# An antibody Fv on a coil-containing protein from Zobellviridae

The binder covered a largely helical face of a coil-containing protein from unclassified Zobellviridae, together with the short tail that ends the chain. These were the sequences at the outset.

Target: MSISKSKIQKLVVVKRDLTRLEATKAALGVNKSYNRDKDIHLISEALIAAINERKELYWKLCEEVYNA

Starting Fv: VH: EVQLVESGGGLVQPKGSLKLSCAASGFDFSKAGMNWVRQAPGKGLEWVARILRKGNGSVTYYADSVKDRFTISRDDSQSMLYLQMNNLKTEDTAMYYCVRGKRDYWGQGTSVTVSS VL: DIQMTQSPASLSASVGETVTITCRASGNIFGALAWFQQKQGKSPQLLVYNADKLKDGVPSRFSGSGSGTQYSLKINSLQPEDFGSYYCQHMGLQTPTFGGGTKLEIK

Binder residues are marked VH or VL and numbered sequentially along each chain, rather than by an antibody convention. Unmarked residues belong to the target. The structures were computed and the outcomes judged from their modelled interfaces, with nothing measured.

VL lay across the helices, with VL Phe30 against Lys15, Leu18, Glu22 and Tyr58, and VL CDR2 against Trp59. VH gripped the C-terminal stretch from Glu63 to Ala68, largely through hydrogen bonds, while VL CDR3 reached Tyr66 and Asn67. Each step mutated the parent sequence, meaning the best design so far, and was compared with it.

## The C-terminal stretch and its rim

In step 1, VH Asn56His scored far below the parent sequence. The asparagine, in CDR2, had hydrogen-bonded to the backbone of Glu64 and Val65. Histidine kept the Glu64 bond but only rested against Val65 and Ser4, suggesting that a ring suited this backbone less well than a compact amide.

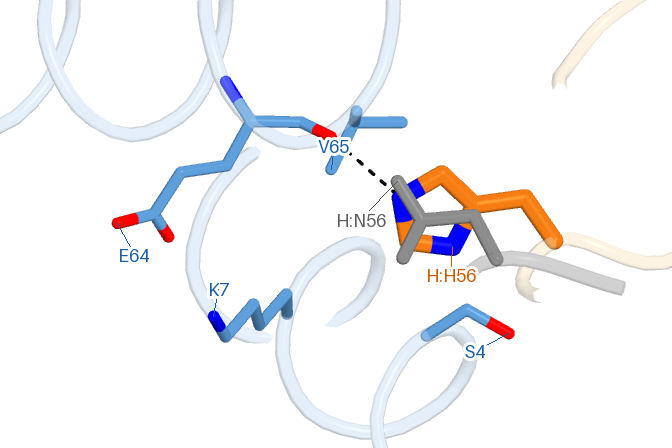
VH Asn56His near Ser4, Glu64 and Val65, with the old side chain gray, the new one orange and target residues blue. Throughout, dashed lines are the polar contacts of just the one model drawn; the text follows the consensus of the predictions, so the two can differ.

Step 2, VH Gly33Asp, weakened predicted binding. The CDR1 glycine's main-chain bond to Ala68 survived, and aspartate added contact with Tyr66 and bonds to the backbone of Asn67 and Ala68. However, VH Arg50 lost its bond to Tyr66 and VH Lys102 its salt bridge to Glu63, so the new side chain may have unsettled its neighbours.

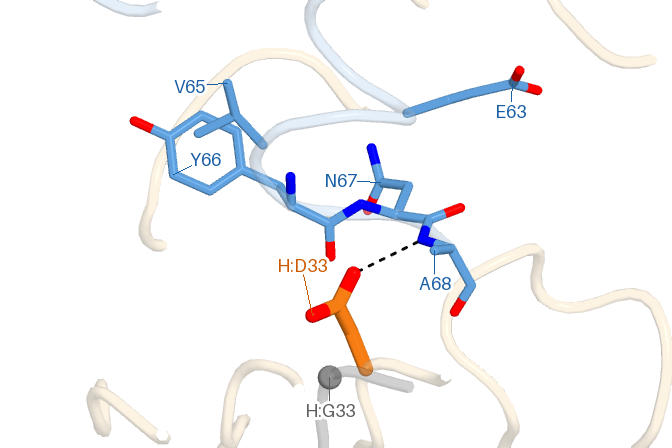
VH Gly33Asp with Tyr66, Asn67 and Ala68.

VH Asn56Ser + VL Gln94Asn, in step 3, was expected to be a weaker binder. Serine bonded to Val65 and Ser4 but missed Glu64, while the shortened VL CDR3 residue no longer lay against Tyr66. Either loss of reach could have been responsible.

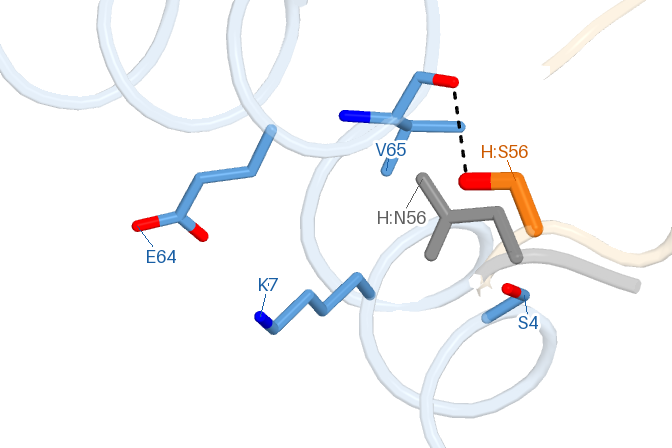
VH Asn56Ser with Ser4, Glu64 and Val65.

With VL Gln94Val in step 4, predicted binding was much weaker. The complex could not be modelled reliably, leaving no new contacts to interpret. A short, branched valine may have been a poor substitute for the glutamine that reached Tyr66.

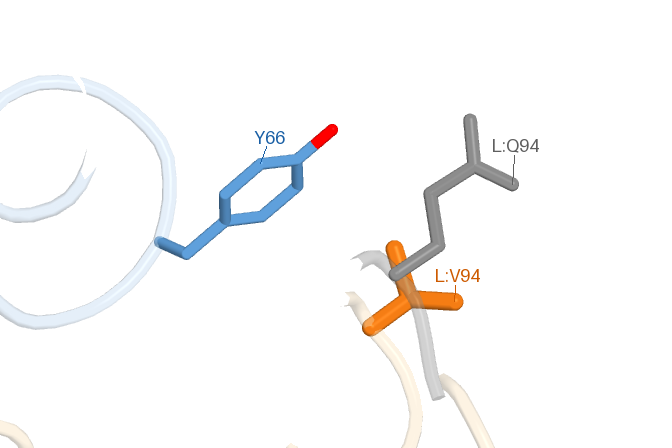
VL Gln94Val beside Tyr66.

Step 5, VL Gly92Arg, also scored far below the parent and gave no dependable binding geometry. This CDR3 glycine had hydrogen-bonded to Tyr58 through its backbone. Arginine would bring bulk there, and a positive charge near Lys15, both plausible liabilities.

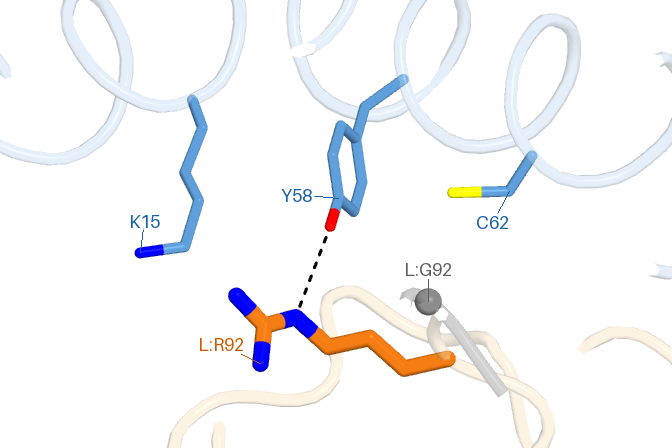
VL Gly92Arg among Lys15, Tyr58 and Cys62.

In step 6, VH Asn56Glu + VL Leu93Ser lowered predicted binding. Glutamate, which normally cannot donate a hydrogen bond to a backbone carbonyl, lost the bonds to Glu64 and Val65. VH Gly33 also let go of Ala68. VL position 93 was marginal in both forms, which pointed toward the glutamate without isolating it.

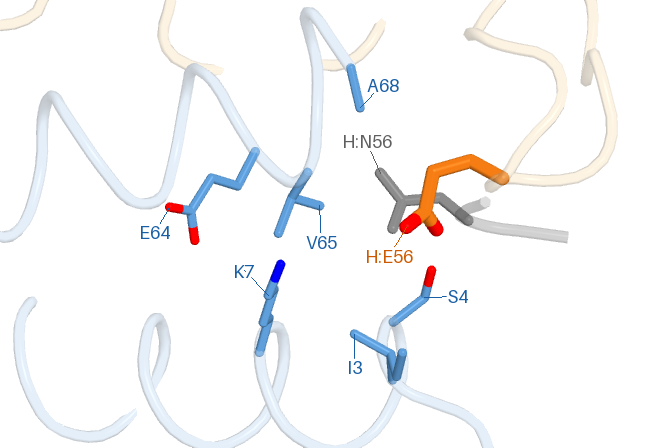
VH Asn56Glu near Ser4, Glu64, Val65 and Ala68.

## The helical face beneath VL

Step 7 introduced VL Gly31Trp, which scored above the parent sequence and replaced it. The CDR1 glycine had only grazed Trp59, whereas tryptophan lay against Leu18, Glu22, Ile51 and Lys55. Its broad ring probably covered a patch of aliphatic side chains and the hydrocarbon stems of charged ones. VL Ala32 also settled against Tyr58 and Trp59, and VL Tyr49 against Trp59. The gain came despite losing the VH Lys102–Glu63 salt bridge and the backbone bond from VL Phe30 to Trp59.

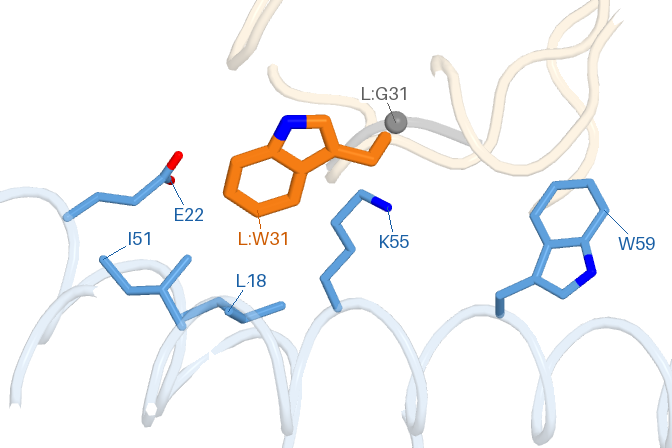
VL Gly31Trp with Leu18, Glu22, Ile51, Lys55 and Trp59.

VL Asn50Asp + VL Gln94Leu, in step 8, was expected to be a much weaker binder than this new parent. The CDR2 asparagine had lain against Lys55 and Trp59, bonding to Lys55 through its backbone, and the glutamine had touched Tyr66. No reliable complex emerged, so the cause remained open, although aspartate would add negative charge near Glu56 and Glu63.

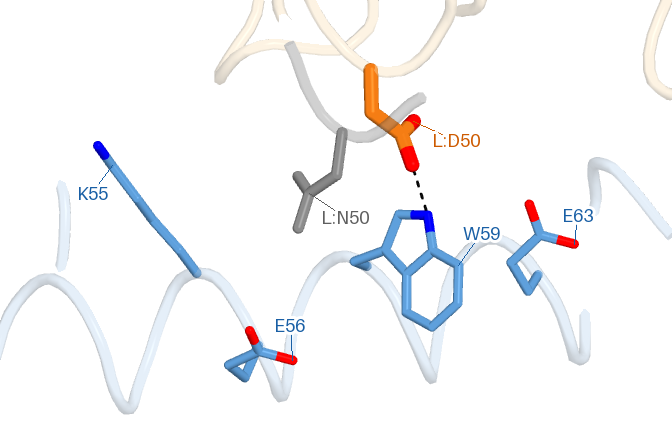
VL Asn50Asp among Lys55, Glu56, Trp59 and Glu63.

For step 9, VL Asp52Asn + VL Gly92Asp, predicted binding was weaker. The first mutation reduced a salt bridge with Lys55 to a hydrogen bond. The second formed a salt bridge with Lys15 and bonded to Tyr58, but VL Ala32 lost touch with Tyr58 and VL Asn28 with Glu22. The new charge pair apparently did not cover these losses.

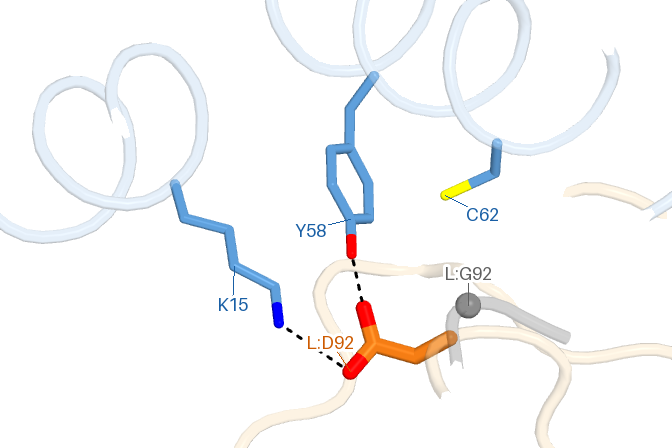
VL Gly92Asp with Lys15, Tyr58 and Cys62.

In step 10, VL Ala32Ile scored far below the parent. Isoleucine kept this CDR1 position's contacts with Tyr58 and Trp59 and added Cys62, and the VH Lys102–Glu63 salt bridge returned. Yet VL Asn28 parted from Glu22 and VH Lys102 from Ala68. The larger side chain may have shifted an already close fit, though the contacts hardly explained so large a drop.

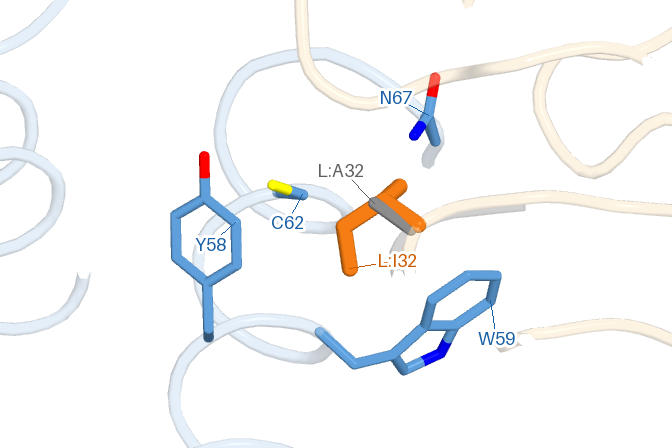
VL Ala32Ile with Tyr58, Trp59 and Cys62.

Step 11 combined VL Ala32Ile + VL Leu93Gln and scored below the parent. Isoleucine made the same contacts, with the same losses nearby, while glutamine only brushed Tyr66, as leucine had. The penalty was smaller than for isoleucine alone, for no clear structural reason.

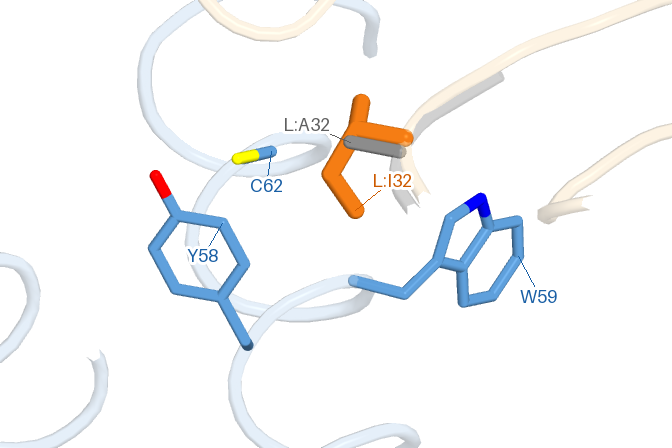
VL Ala32Ile, from the double mutant, beside Tyr58, Trp59 and Cys62.

Predicted binding fell sharply in step 12, with VL Tyr49Leu + VL Gly92Leu. The model found no trustworthy arrangement. One mutation removed a framework ring from Trp59, and the other added bulk where glycine skirted Tyr58, Cys62 and Tyr66. Their effects could not be separated, but every replacement of VL Gly92 had accompanied a decline, consistent with limited room.

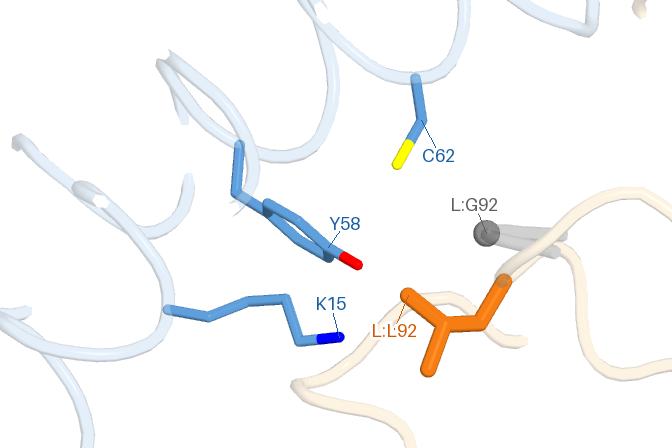
VL Gly92Leu laid onto the parent's pose, near Lys15, Tyr58 and Cys62.

## VH CDR2 and the target's chain ends

Step 13 made VH Asn56Ser on its own, and predicted binding was far weaker. The bonds to Glu64 and Val65 gave way to a backbone bond with Ser2. Serine is polar, but it seemed too short to reproduce the amide's hold on the end of the helix.

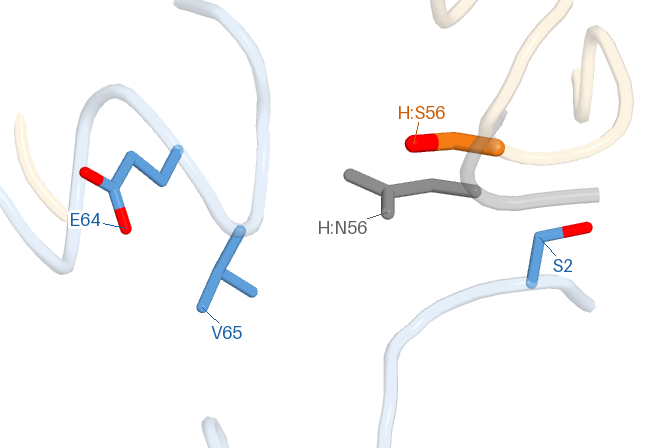
VH Asn56Ser with Ser2, Glu64 and Val65.

VH Asn56Tyr + VL Trp31Arg, in step 14, scored far below the parent. No credible pose was obtained. The pair removed both the amide facing Glu64 and Val65 and the ring covering Leu18 and Ile51, and earlier steps suggested that either loss could be costly.

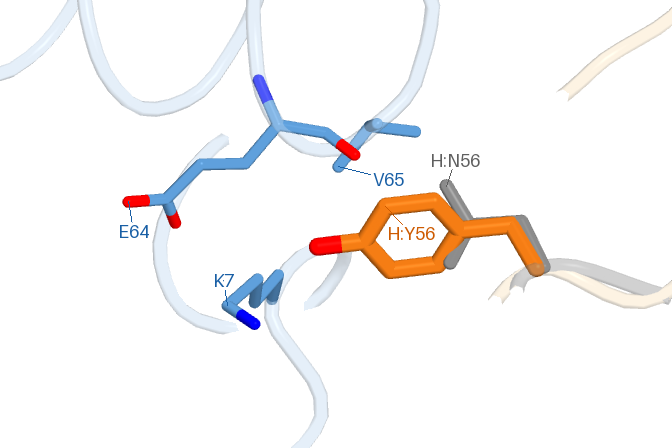
VH Asn56Tyr laid onto the parent's pose, near Lys7, Glu64 and Val65.

In step 15, VH Leu52Ala + VH Gly55Asn was expected to be a stronger binder and became the parent sequence. Leucine had rested on Tyr66, whereas alanine only skimmed Ala68, and VH position 55 made no lasting contact in either form. Nearby, VH Asn56 exchanged its bond to Val65 for one to the Ala68 backbone, while VH Arg50 lost its bond to Asn67 and VH Arg53 its bond to Glu64. Across the interface, VL Asn50 gained a hydrogen bond to Lys55, and VL Lys53 met Glu56. The benefit was probably an indirect reseating, and neither mutation could be credited alone.

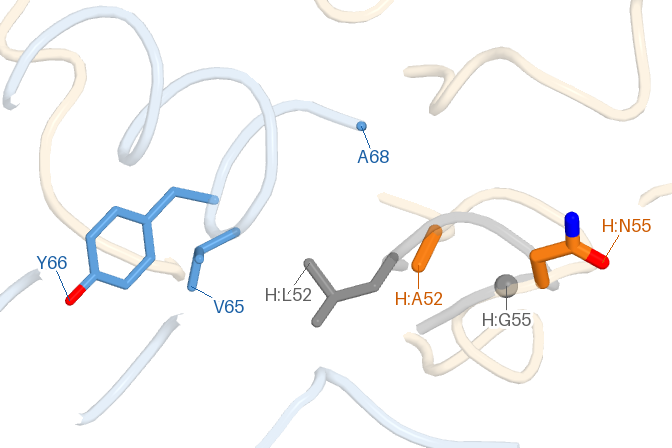
VH Leu52Ala + VH Gly55Asn near Val65, Tyr66 and Ala68.

## Around Trp59 and Tyr66

Step 16, VL Tyr49Asp + VL Asn50Met, greatly weakened predicted binding. Aspartate still touched Trp59 but placed a negative charge near Glu63. Methionine stayed against Lys55 and Trp59 without the hydrogen bonds to Lys55, and VL Lys53 left Glu56. Repulsion and lost polar pairing may both have contributed.

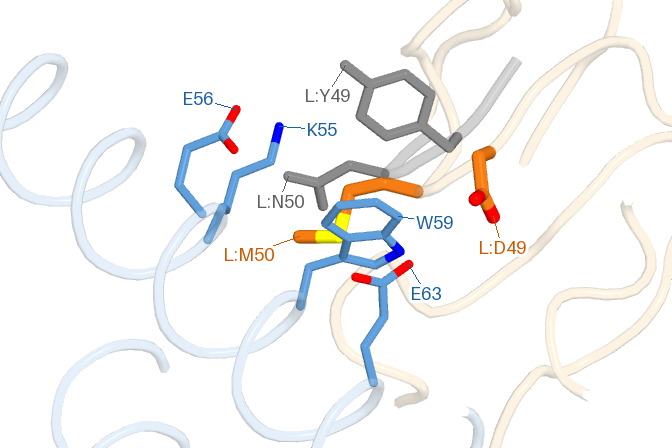
VL Tyr49Asp + VL Asn50Met with Lys55, Glu56, Trp59 and Glu63.

VH Gly33Asn scored below the parent in step 17. Glycine had only brushed Asn67 and Ala68. Asparagine bonded to the Tyr66 backbone and pressed against Asn67, but VH Asn56 lost its bond to Ala68. As with aspartate, new contacts came at a neighbour's expense, suggesting that added bulk mattered more here than charge.

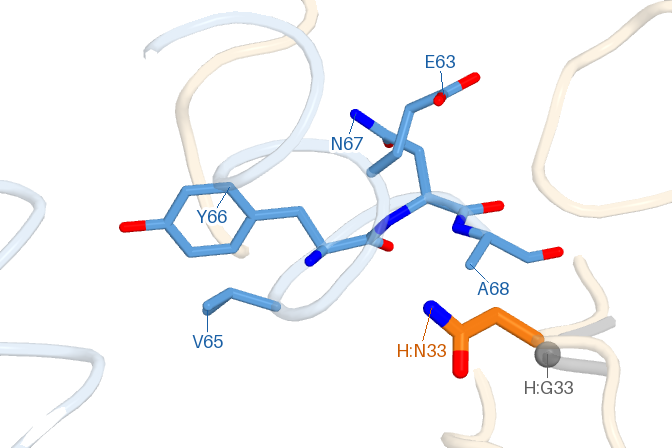
VH Gly33Asn with Tyr66, Asn67 and Ala68.

With VH Lys102Asn + VL Gln94Phe in step 18, predicted binding was essentially unchanged, and the parent was retained. Asparagine largely gave up the CDR3 lysine's contact with Glu63, while phenylalanine kept Tyr66 and extended to Ile3 and Val65. A loss and a gain may have cancelled, or both may have been minor.

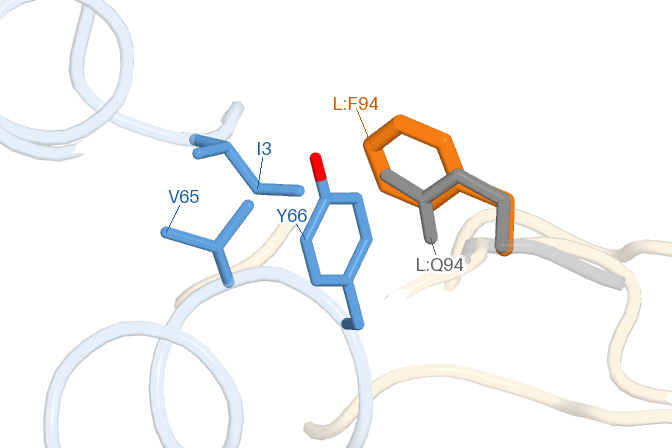
VL Gln94Phe with Ile3, Val65 and Tyr66.

## The interface as a whole

The best design came from step 15 and carried VL Gly31Trp + VH Leu52Ala + VH Gly55Asn. It scored far above the starting Fv, and its interface was modelled with confidence.

Final Fv: VH: EVQLVESGGGLVQPKGSLKLSCAASGFDFSKAGMNWVRQAPGKGLEWVARIARKNNGSVTYYADSVKDRFTISRDDSQSMLYLQMNNLKTEDTAMYYCVRGKRDYWGQGTSVTVSS VL: DIQMTQSPASLSASVGETVTITCRASGNIFWALAWFQQKQGKSPQLLVYNADKLKDGVPSRFSGSGSGTQYSLKINSLQPEDFGSYYCQHMGLQTPTFGGGTKLEIK

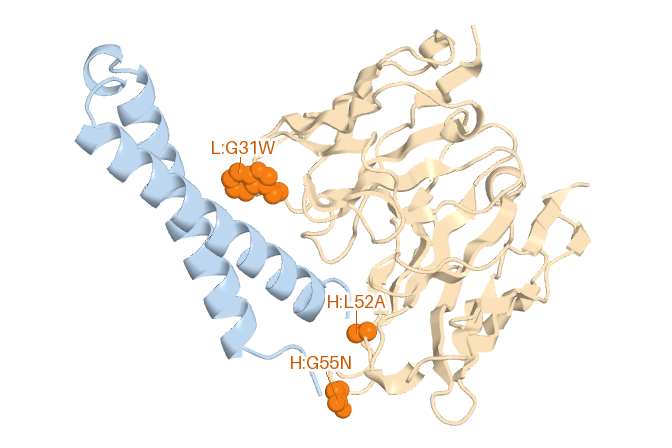
The final complex, with the target pale blue, the binder pale orange and side chains that differ from the start as orange spheres.

On the helical face, the predictions favored aromatic cover: tryptophan at VL 31 over Leu18, Glu22, Ile51 and Lys55, alongside the retained VL Phe30 on Tyr58 and VL Tyr49 on Trp59. Polar partners bordered this patch, with VL Asn50 and VL Asp52 engaging Lys55, and VL Lys53 pairing with Glu56.

At the C-terminal stretch, they favored hydrogen-bond donors, especially the amide of VH Asn56, which no tested replacement matched. VH Arg50 and VH Arg103 also held the tail, though neither was varied. VL 94 appeared to need a side chain that lay along Tyr66, either glutamine or possibly phenylalanine. Alanine at VH 52 and asparagine at VH 55 were supported only as a pair.

The predictions argued against enlarging VH Gly33, VL Ala32 or VL Gly92 and, less directly, against acidic residues at VL 49 and VL 50, near Glu63. Added contacts were favored where they covered open surface, and tended to cost predicted binding where they disturbed an existing fit.